Client: One acidic residue stands out at this site: an aspartate on a helix of the target, a STAS/SEC14 domain-containing protein from Alteromonadaceae. I have a nanobody modelled against it, and I want to know which swaps improve it.
The target sequence: MTDYQRVHGSVSIELQDRILILHAEGPANADLIQQYQHDVKHYRELLRGKPWGNLVVFYNEPLFPPDARELMYQSIQRSRESGMVAVAVVLSDVNSPLTVRHFWDAIYTHVDMPHDFFDSQDQACEWLKTFL
The starting nanobody: QVQLVESGGGLVQSGDSLRLSCTASGRTYILNSMGWYRQAPGKRRELVADIKTNGKTLYADSVKGRFTISRDNTKDTVYLQMNSLKPEDTAVYYCNAFSPKENKEYWGKGTQVTVSS

The predicted pose of the binder on its target:
């Protein structure tokens, strides 16, 4: 009763200029994605109208089951509509990096979201600035 | 059916403090976000503060350092301590809660806060 009723994983959000920085720890469930969609509305409104970049730092096992995949597609499209022009991904402390890279590459490709993978937040940030 | 009941609004002078509280009843699922929005006449409703079950908070820039949000998870109650109130804080304050399982927001009826100069 208690565990399956909870949000699994975590997403923290911070904004630095026009780069929205997410620290996302899996394993995740659909509840986490819905909570994130609620939380990110504030930032989408602040950023709306001009290009912004998304820097995502993944930890642990940032994967989710297929039922949450459609929710993630919808979330990315909403951010794109608010002005998100690119996503930079950093795998910080991830159990299966090649699997995670493939998983997220497929997600961003499916929604035609410009994206790439980087070894550090500094490299990711410099790349995002080329779109701003 | 989730119901949110606010209390603590009122008329105060610039520089005064107020404490709002909001209690949720009737939830089936965890209200992972509880918080406060406000709306002044002729303006859009805006976020004031939000707090998660794990204690993580978010504040609008306009209230940082003056307002403090807290919650008691055992009572499904959220509090907003508003210090150093300014006339621009005048608004109807609405309690808000979000159930990620249901993907559903709940709203209180609002409580008026009026700050005179």
């Amino acid at each position: 009763m208690t565990d399956y009723q909870r949000v699994h994983g975590s997403v923290s959000i911070e904004l630095q200029d026009r780069i929205l920085i997410l620290h996302a720890e899996g394993p995740a469930n659909a509840d986490l994605i819905q909570q994130y969609q609620h939380d990110v509305k504030h930032y989408r409104e602040l950023l709306r109208g001009k290009p912004w970049g998304n820097l995502v730092v993944f930890y642990n096992e940032p994967l989710f089951p297929p039922d949450a995949r459609e929710l993630m597609y919808q979330s990315i499209q909403r951010s794109r509509e608010s002005g998100m022009v690119a996503v930079a991904v950093v795998l910080s402390d991830v159990n299966s990096p090649l699997t995670v890279r493939h998983f997220w590459d497929a997600i961003y490709t499916h929604v035609d979201m410009p994206h790439d993978f980087f070894d550090s937040q500094d490299q990711a940030c410099e790349w995002l600035k080329t779109f701003l | 059916q989730v119901q949110l009941v606010e209390s603590g609004g009122g008329l105060v002078q610039s520089g005064d403090s107020l404490r709002l509280s909001c209690t949720a009843s009737g939830r089936t699922y965890i209200l992972n976000s509880m918080g406060w929005y406000r709306q002044a006449p002729g303006k859009r409703r805006e976020l004031v503060a939000d707090i998660k079950t794990n204690g993580k908070t978010l504040y609008a820039d306009s209230v940082k350092g003056r307002f403090t949000i807290s919650r008691d998870n055992t009572k499904d109650t959220v509090y907003l301590q508003m210090n150093s109130l300014k006339p621009e804080d005048t608004a109807v304050y609405y309690c808000n809660a979000f159930s990620p399982k249901e993907n559903k927001e709940y709203w209180g009826k609002g409580t008026q806060v009026t700050v005179s100069s």

Consultant: That aspartate is the target's Asp39. In the starting model the binder's Lys52, in CDR2, forms a salt bridge with it, while the binder's Asp50 puts a like charge nearby. Around it, CDR1 and CDR3 lie mostly along the target's helix, touching Asp31, Gln34, Gln35, His38 and Lys41. Residues count sequentially along each chain, not by an antibody scheme. Structures and outcomes alike are computed from interface scoring; no experiment stands behind them.

Client: Start with CDR2, then. What does Leu58Ile do?

Consultant: It is predicted to be beneficial, and it becomes the parent sequence. The binder's Leu58 rests against the target's Tyr43. Ile58 keeps that contact and also reaches Asp39. Both side chains are greasy and equal in size, so the gain probably comes from the branched shape filling the space a little better.

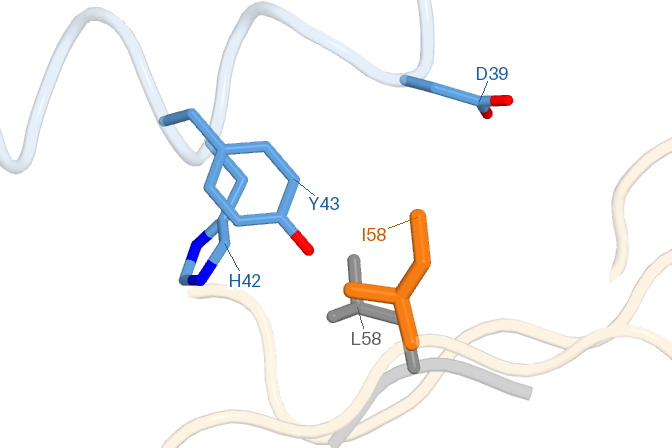
Leu58Ile in close-up, with the old side chain gray, the new one orange and the target's Asp39, His42 and Tyr43 blue. Here and below, any dashes link polar atoms that lie close in one sampled model; the text follows the consensus of the predictions, so the two can differ.

Client: Next, CDR3. Suppose the aromatic Phe98 becomes a polar residue: Phe98Gln?

Consultant: That swap is expected to be a much weaker binder, so the parent sequence stands. Phe98 lies against Gln34, Gln35 and His38 on the target's helix. With Gln98 the model no longer settles on a trustworthy pose, so there are no new contacts to read. A likely reason is the loss of a broad aromatic surface that a slimmer, polar side chain cannot replace.

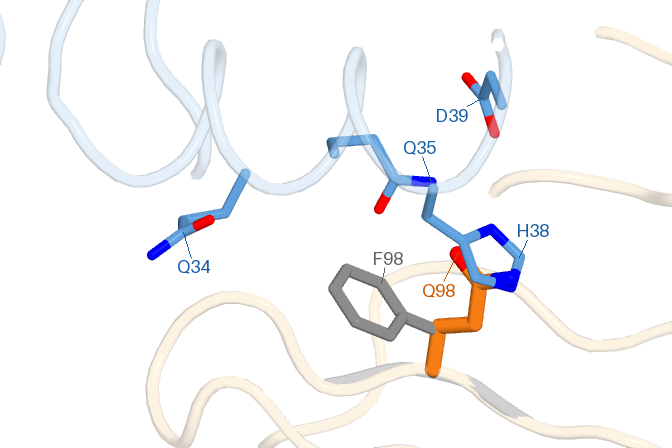
Phe98Gln, laid onto the earlier design's pose, beside the target's Gln34, Gln35, His38 and Asp39.

Client: In CDR1, Ile30 is hydrophobic. How does Ile30Glu fare?

Consultant: It is predicted to be helpful, and it is carried forward into the parent sequence. The contacts do not readily explain why. Ile30 touches the target's Met1, whereas Glu30 has no lasting contact of its own. Elsewhere, the binder's Lys52 now also lies against Asp39, but the salt bridge from Lys101 to Asp31 and the hydrogen bond from Glu105 to His38 both disappear. On paper that looks like a loss, so the reason stays open.

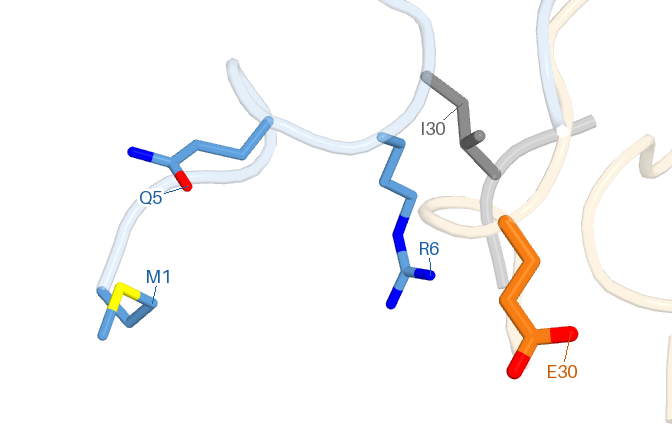
Ile30Glu in close-up, with the target's Met1, Gln5 and Arg6.

Client: Back to position 58, which now holds isoleucine. What if it carries a charge, as in Ile58Lys?

Consultant: This one is predicted to be strongly deleterious, and the parent sequence keeps Ile58. The isoleucine sits against the target's Asp39 and Tyr43. One might hope that a lysine would pair with Asp39, yet the model finds no reliable placement for the variant. Perhaps burying a charge beside Tyr43 costs more than any attraction to the acid returns, particularly as Lys52 already serves Asp39.

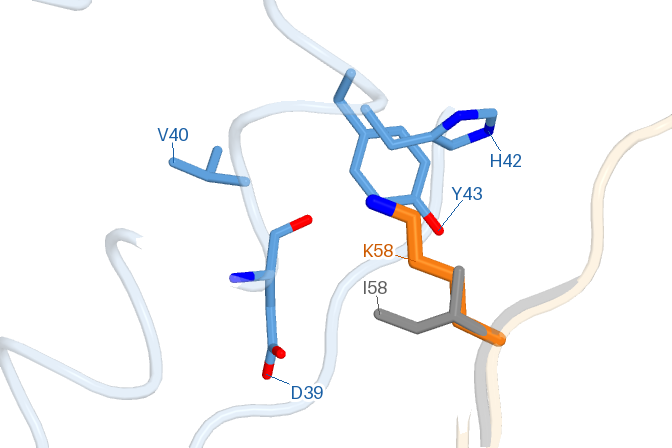
Ile58Lys, laid onto the earlier design's pose, near the target's Asp39, Val40, His42 and Tyr43.

Client: Also in CDR2, Lys56 could keep its charge but change its shape. Does Lys56Arg matter?

Consultant: Hardly: it is predicted to be neutral, and the parent sequence is unchanged. Lys56 lies against Ser12 on a target strand. Arg56 shifts to Ser10, adding a hydrogen bond there, while the binder's Lys52 gives up its packing against Asp39. The new contact and the lost one may roughly cancel.

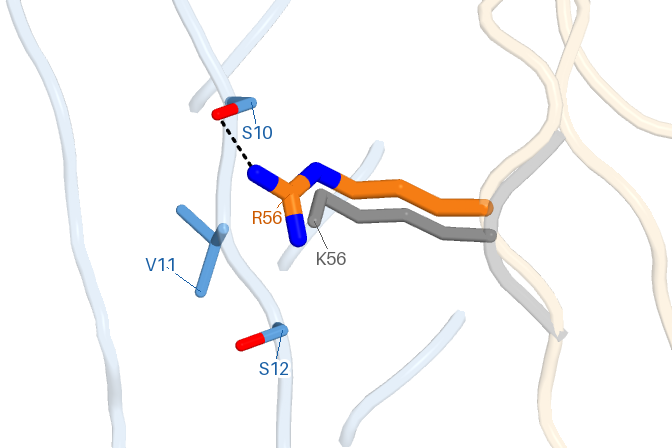
Lys56Arg in close-up, with the target's Ser10, Val11 and Ser12.

Client: Asn32 in CDR1 is polar, and threonine is too. What becomes of Asn32Thr?

Consultant: A much weaker binder is expected, so Asn32 stays in the parent sequence. Asparagine both packs against the target's Val7 and Gln35 and hydrogen-bonds to Gln35. Thr32 retains the hydrogen bond but loses the packing. Pro100 also lets go of Gln35, and Lys52 of Asp39; a regained hydrogen bond between Glu105 and His38 does not make up for it. The hydrogen bond alone, it seems, is not enough here.

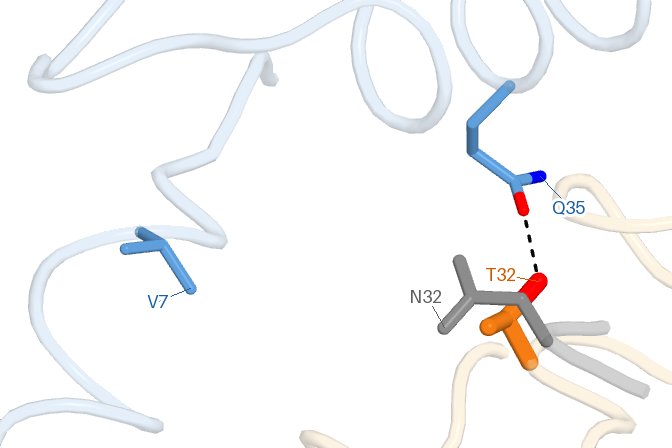
Asn32Thr in close-up, with the target's Val7 and Gln35.

Client: Could a longer, more flexible hydrophobic residue serve at position 58? I mean Ile58Met.

Consultant: It is predicted to be harmless, but no improvement, so the parent sequence keeps isoleucine. Met58 touches the same two target residues, Asp39 and Tyr43. The one recorded change is that Lys52 no longer packs against Asp39. Since both side chains are uncharged and hydrophobic, similar behavior is unsurprising.

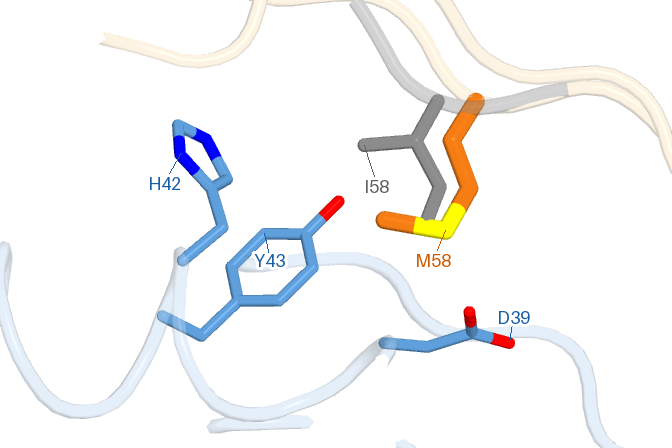
Ile58Met in close-up, with the target's Asp39, His42 and Tyr43.

Client: CDR3 has a proline at position 100, near the target's acidic Asp31. How about Pro100Lys?

Consultant: The prediction is strongly harmful, and the parent sequence is kept. Pro100 nestles against Val7, Asp31 and Gln35 of the target. Once lysine takes its place, the modelled complex loses its dependable pose. An opposite charge near Asp31 evidently does not rescue the design; a long, flexible side chain may simply be a poor substitute for compact proline.

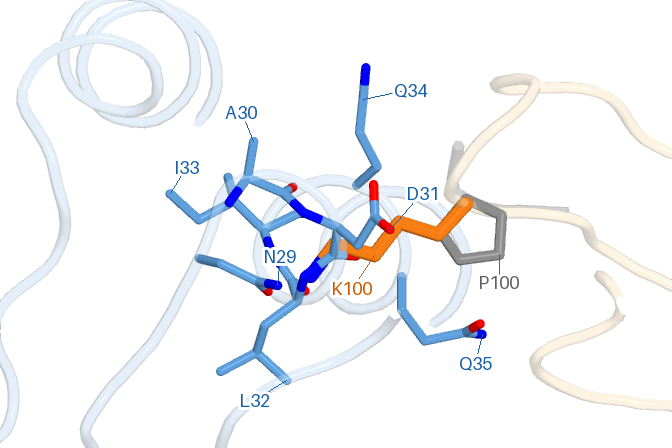
Pro100Lys, laid onto the earlier design's pose, near target residues Asn29 to Gln35.

Client: Ser33, in CDR1, is small. What happens with a large residue there, Ser33Arg?

Consultant: The swap is predicted to be highly deleterious; the parent sequence retains serine. Ser33 makes a hydrogen bond to the target's Gln35. For Arg33 no believable docking emerges, so that contact cannot be counted on. The likeliest culprit is size: arginine is far bulkier than serine.

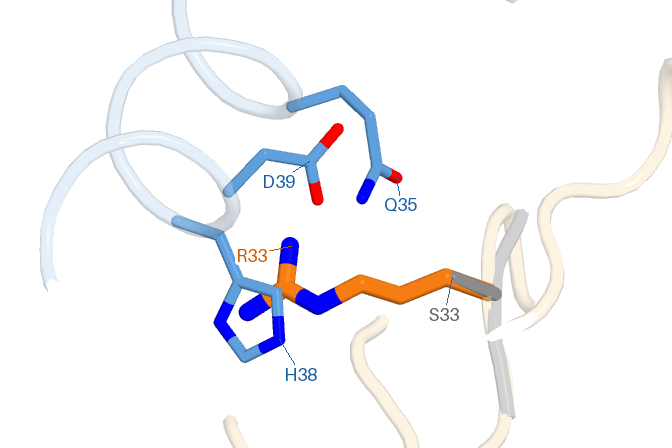
Ser33Arg, laid onto the earlier design's pose, near the target's Gln35, His38 and Asp39.

Client: Return to position 56, this time removing the charge altogether: Lys56Ile?

Consultant: A stronger binder is expected, and this swap joins the parent sequence. Ile56 holds the same contact with the target's Ser12 that Lys56 has, and the hydrogen bond between the binder's Glu105 and the target's His38 returns. Lysine has no acidic partner recorded at this spot, so its charge probably contributes little, and shedding it may be a small saving.

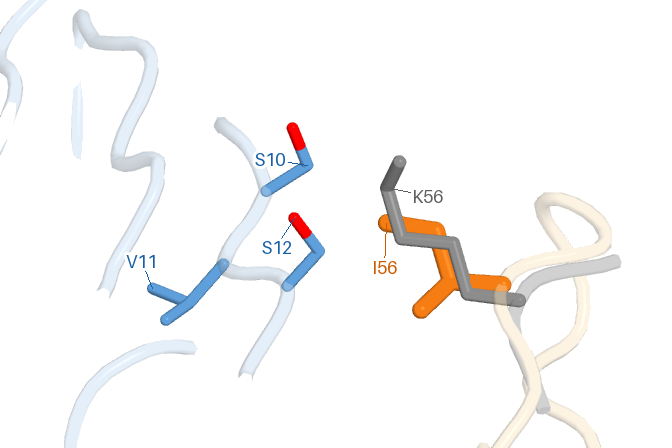
Lys56Ile in close-up, with the target's Ser10, Val11 and Ser12.

Client: And a gentler change at the proline, Pro100Ala?

Consultant: Even so, it is predicted to be severely harmful, and proline remains in the parent sequence. Pro100 here packs against Asp31 and Gln35; Ala100 keeps only Asp31. The binder's Asn32 also loses both its packing and its hydrogen bond to Gln35. Alanine is smaller, so it probably leaves the Gln35 side of the contact underfilled.

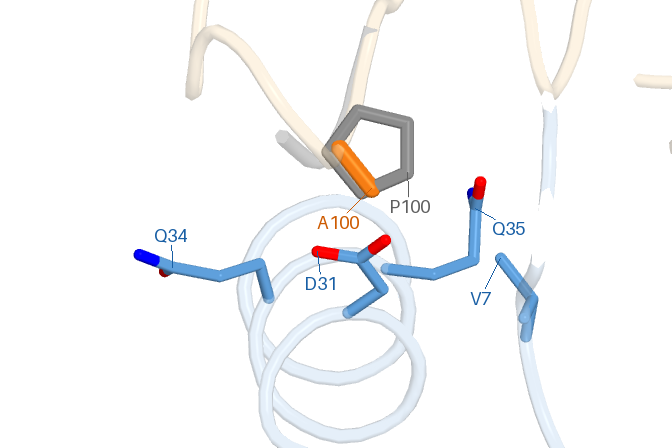
Pro100Ala in close-up, with the target's Val7, Asp31, Gln34 and Gln35.

Client: Asn103 sits later in CDR3. Would a hydrophobic residue suit it, as in Asn103Ile?

Consultant: By prediction, no: it comes out as a much weaker binder, and the parent sequence stays put. Both asparagine and isoleucine lie against the target's Gln34, but with Ile103 the whole pose shifts and Glu105 loses its hydrogen bond to His38. Isoleucine has no polar group to offer a polar neighbor like Gln34, which may be part of the trouble.

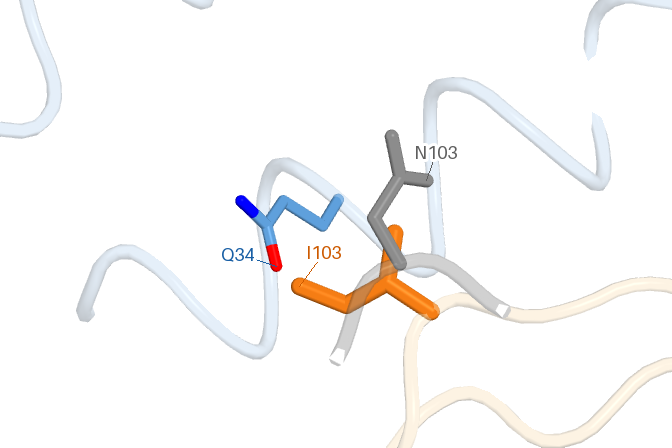
Asn103Ile in close-up, with the target's Gln34.

Client: Asn96 begins the same loop. What does Asn96Arg do?

Consultant: It is predicted to be very deleterious, so the parent sequence is untouched. Asn96 itself makes only glancing contact with the target's His38, yet Arg96 leaves the model without a confident arrangement. Arginine is larger and positively charged, and the target's Lys41 is close by, so crowding or repulsion could be to blame. The contacts cannot say which.

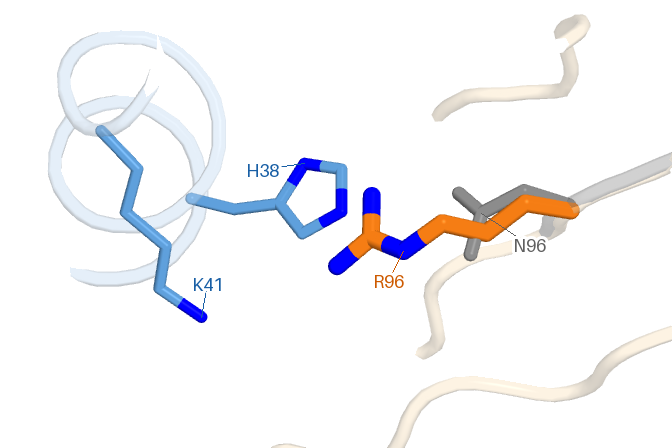
Asn96Arg, laid onto the earlier design's pose, near the target's His38 and Lys41.

Client: At the edge of CDR1, how does Tyr29Asp compare?

Consultant: It is predicted to be neutral, and the parent sequence keeps tyrosine. Tyr29 packs against the target's Arg6 and hydrogen-bonds to it through its own backbone. Asp29 replaces both with a salt bridge to the same arginine. One kind of contact seems to stand in for the other.

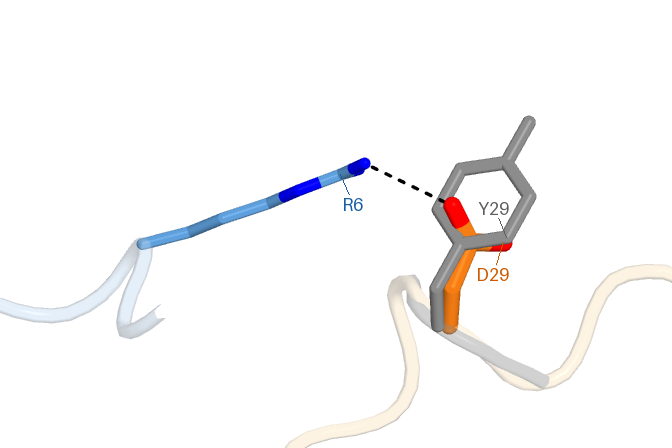
Tyr29Asp in close-up, with the target's Arg6.

Client: Then Asn32 once more, with an acid of nearly the same size: Asn32Asp?

Consultant: A far weaker binder is expected, and Asn32 stays. Asp32 still touches the target's Val7, but both the packing and the hydrogen bond to Gln35 are gone, along with Lys52's packing against Asp39. With size almost unchanged, the added negative charge is the probable cause.

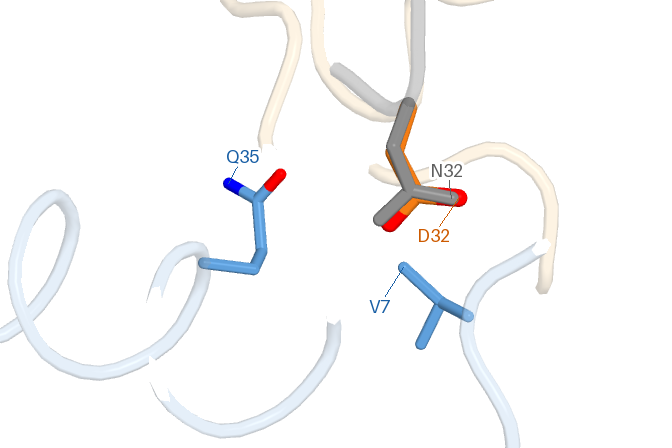
Asn32Asp in close-up, with the target's Val7 and Gln35.

Client: So which design comes out on top?

Consultant: The parent sequence as it now stands, carrying Leu58Ile, Ile30Glu and Lys56Ile. It is predicted to be a far stronger binder than the starting nanobody, and its interface is modelled with confidence.
The final nanobody: QVQLVESGGGLVQSGDSLRLSCTASGRTYELNSMGWYRQAPGKRRELVADIKTNGITIYADSVKGRFTISRDNTKDTVYLQMNSLKPEDTAVYYCNAFSPKENKEYWGKGTQVTVSS

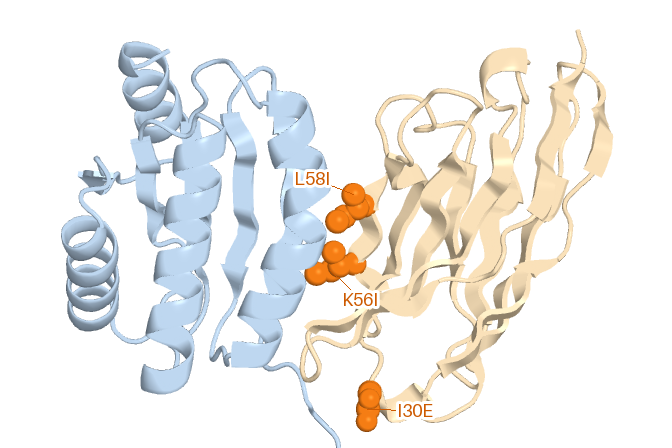
The whole final complex, with the target pale blue, the binder pale orange and the side chains that differ from the start shown as orange spheres.

Client: What, then, does this target want from a binder?

Consultant: The predictions favor a snug, mostly uncharged surface against the target's helix, with charges kept to a few places. At position 58, beside Asp39 and Tyr43, they favor a hydrophobic side chain: isoleucine ranks above leucine, methionine matches isoleucine, and lysine fails. In CDR3, they favor keeping Phe98 against Gln34, Gln35 and His38, and Pro100 against Asp31 and Gln35, since neither a smaller nor a longer, charged residue replaces the proline. Asn32 needs its full contact with Gln35; threonine and aspartate each lose part or all of it.

Ser33 and Asn96 are best left alone rather than exchanged for arginine, and Asn103 rather than for isoleucine. The rim is more forgiving. Position 56 takes lysine or arginine equally and does better with isoleucine, position 29 accepts tyrosine or aspartate, and position 30 prefers glutamate to isoleucine for reasons the contacts leave unclear. Lys52 with Asp39, and Glu105 with His38 and Lys41, look like sensible charged pairings to preserve, though no trial changes either residue directly. Above all, avoid placing new charge or bulk in the middle of the interface: a nearby opposite charge on the target is no guarantee of a gain.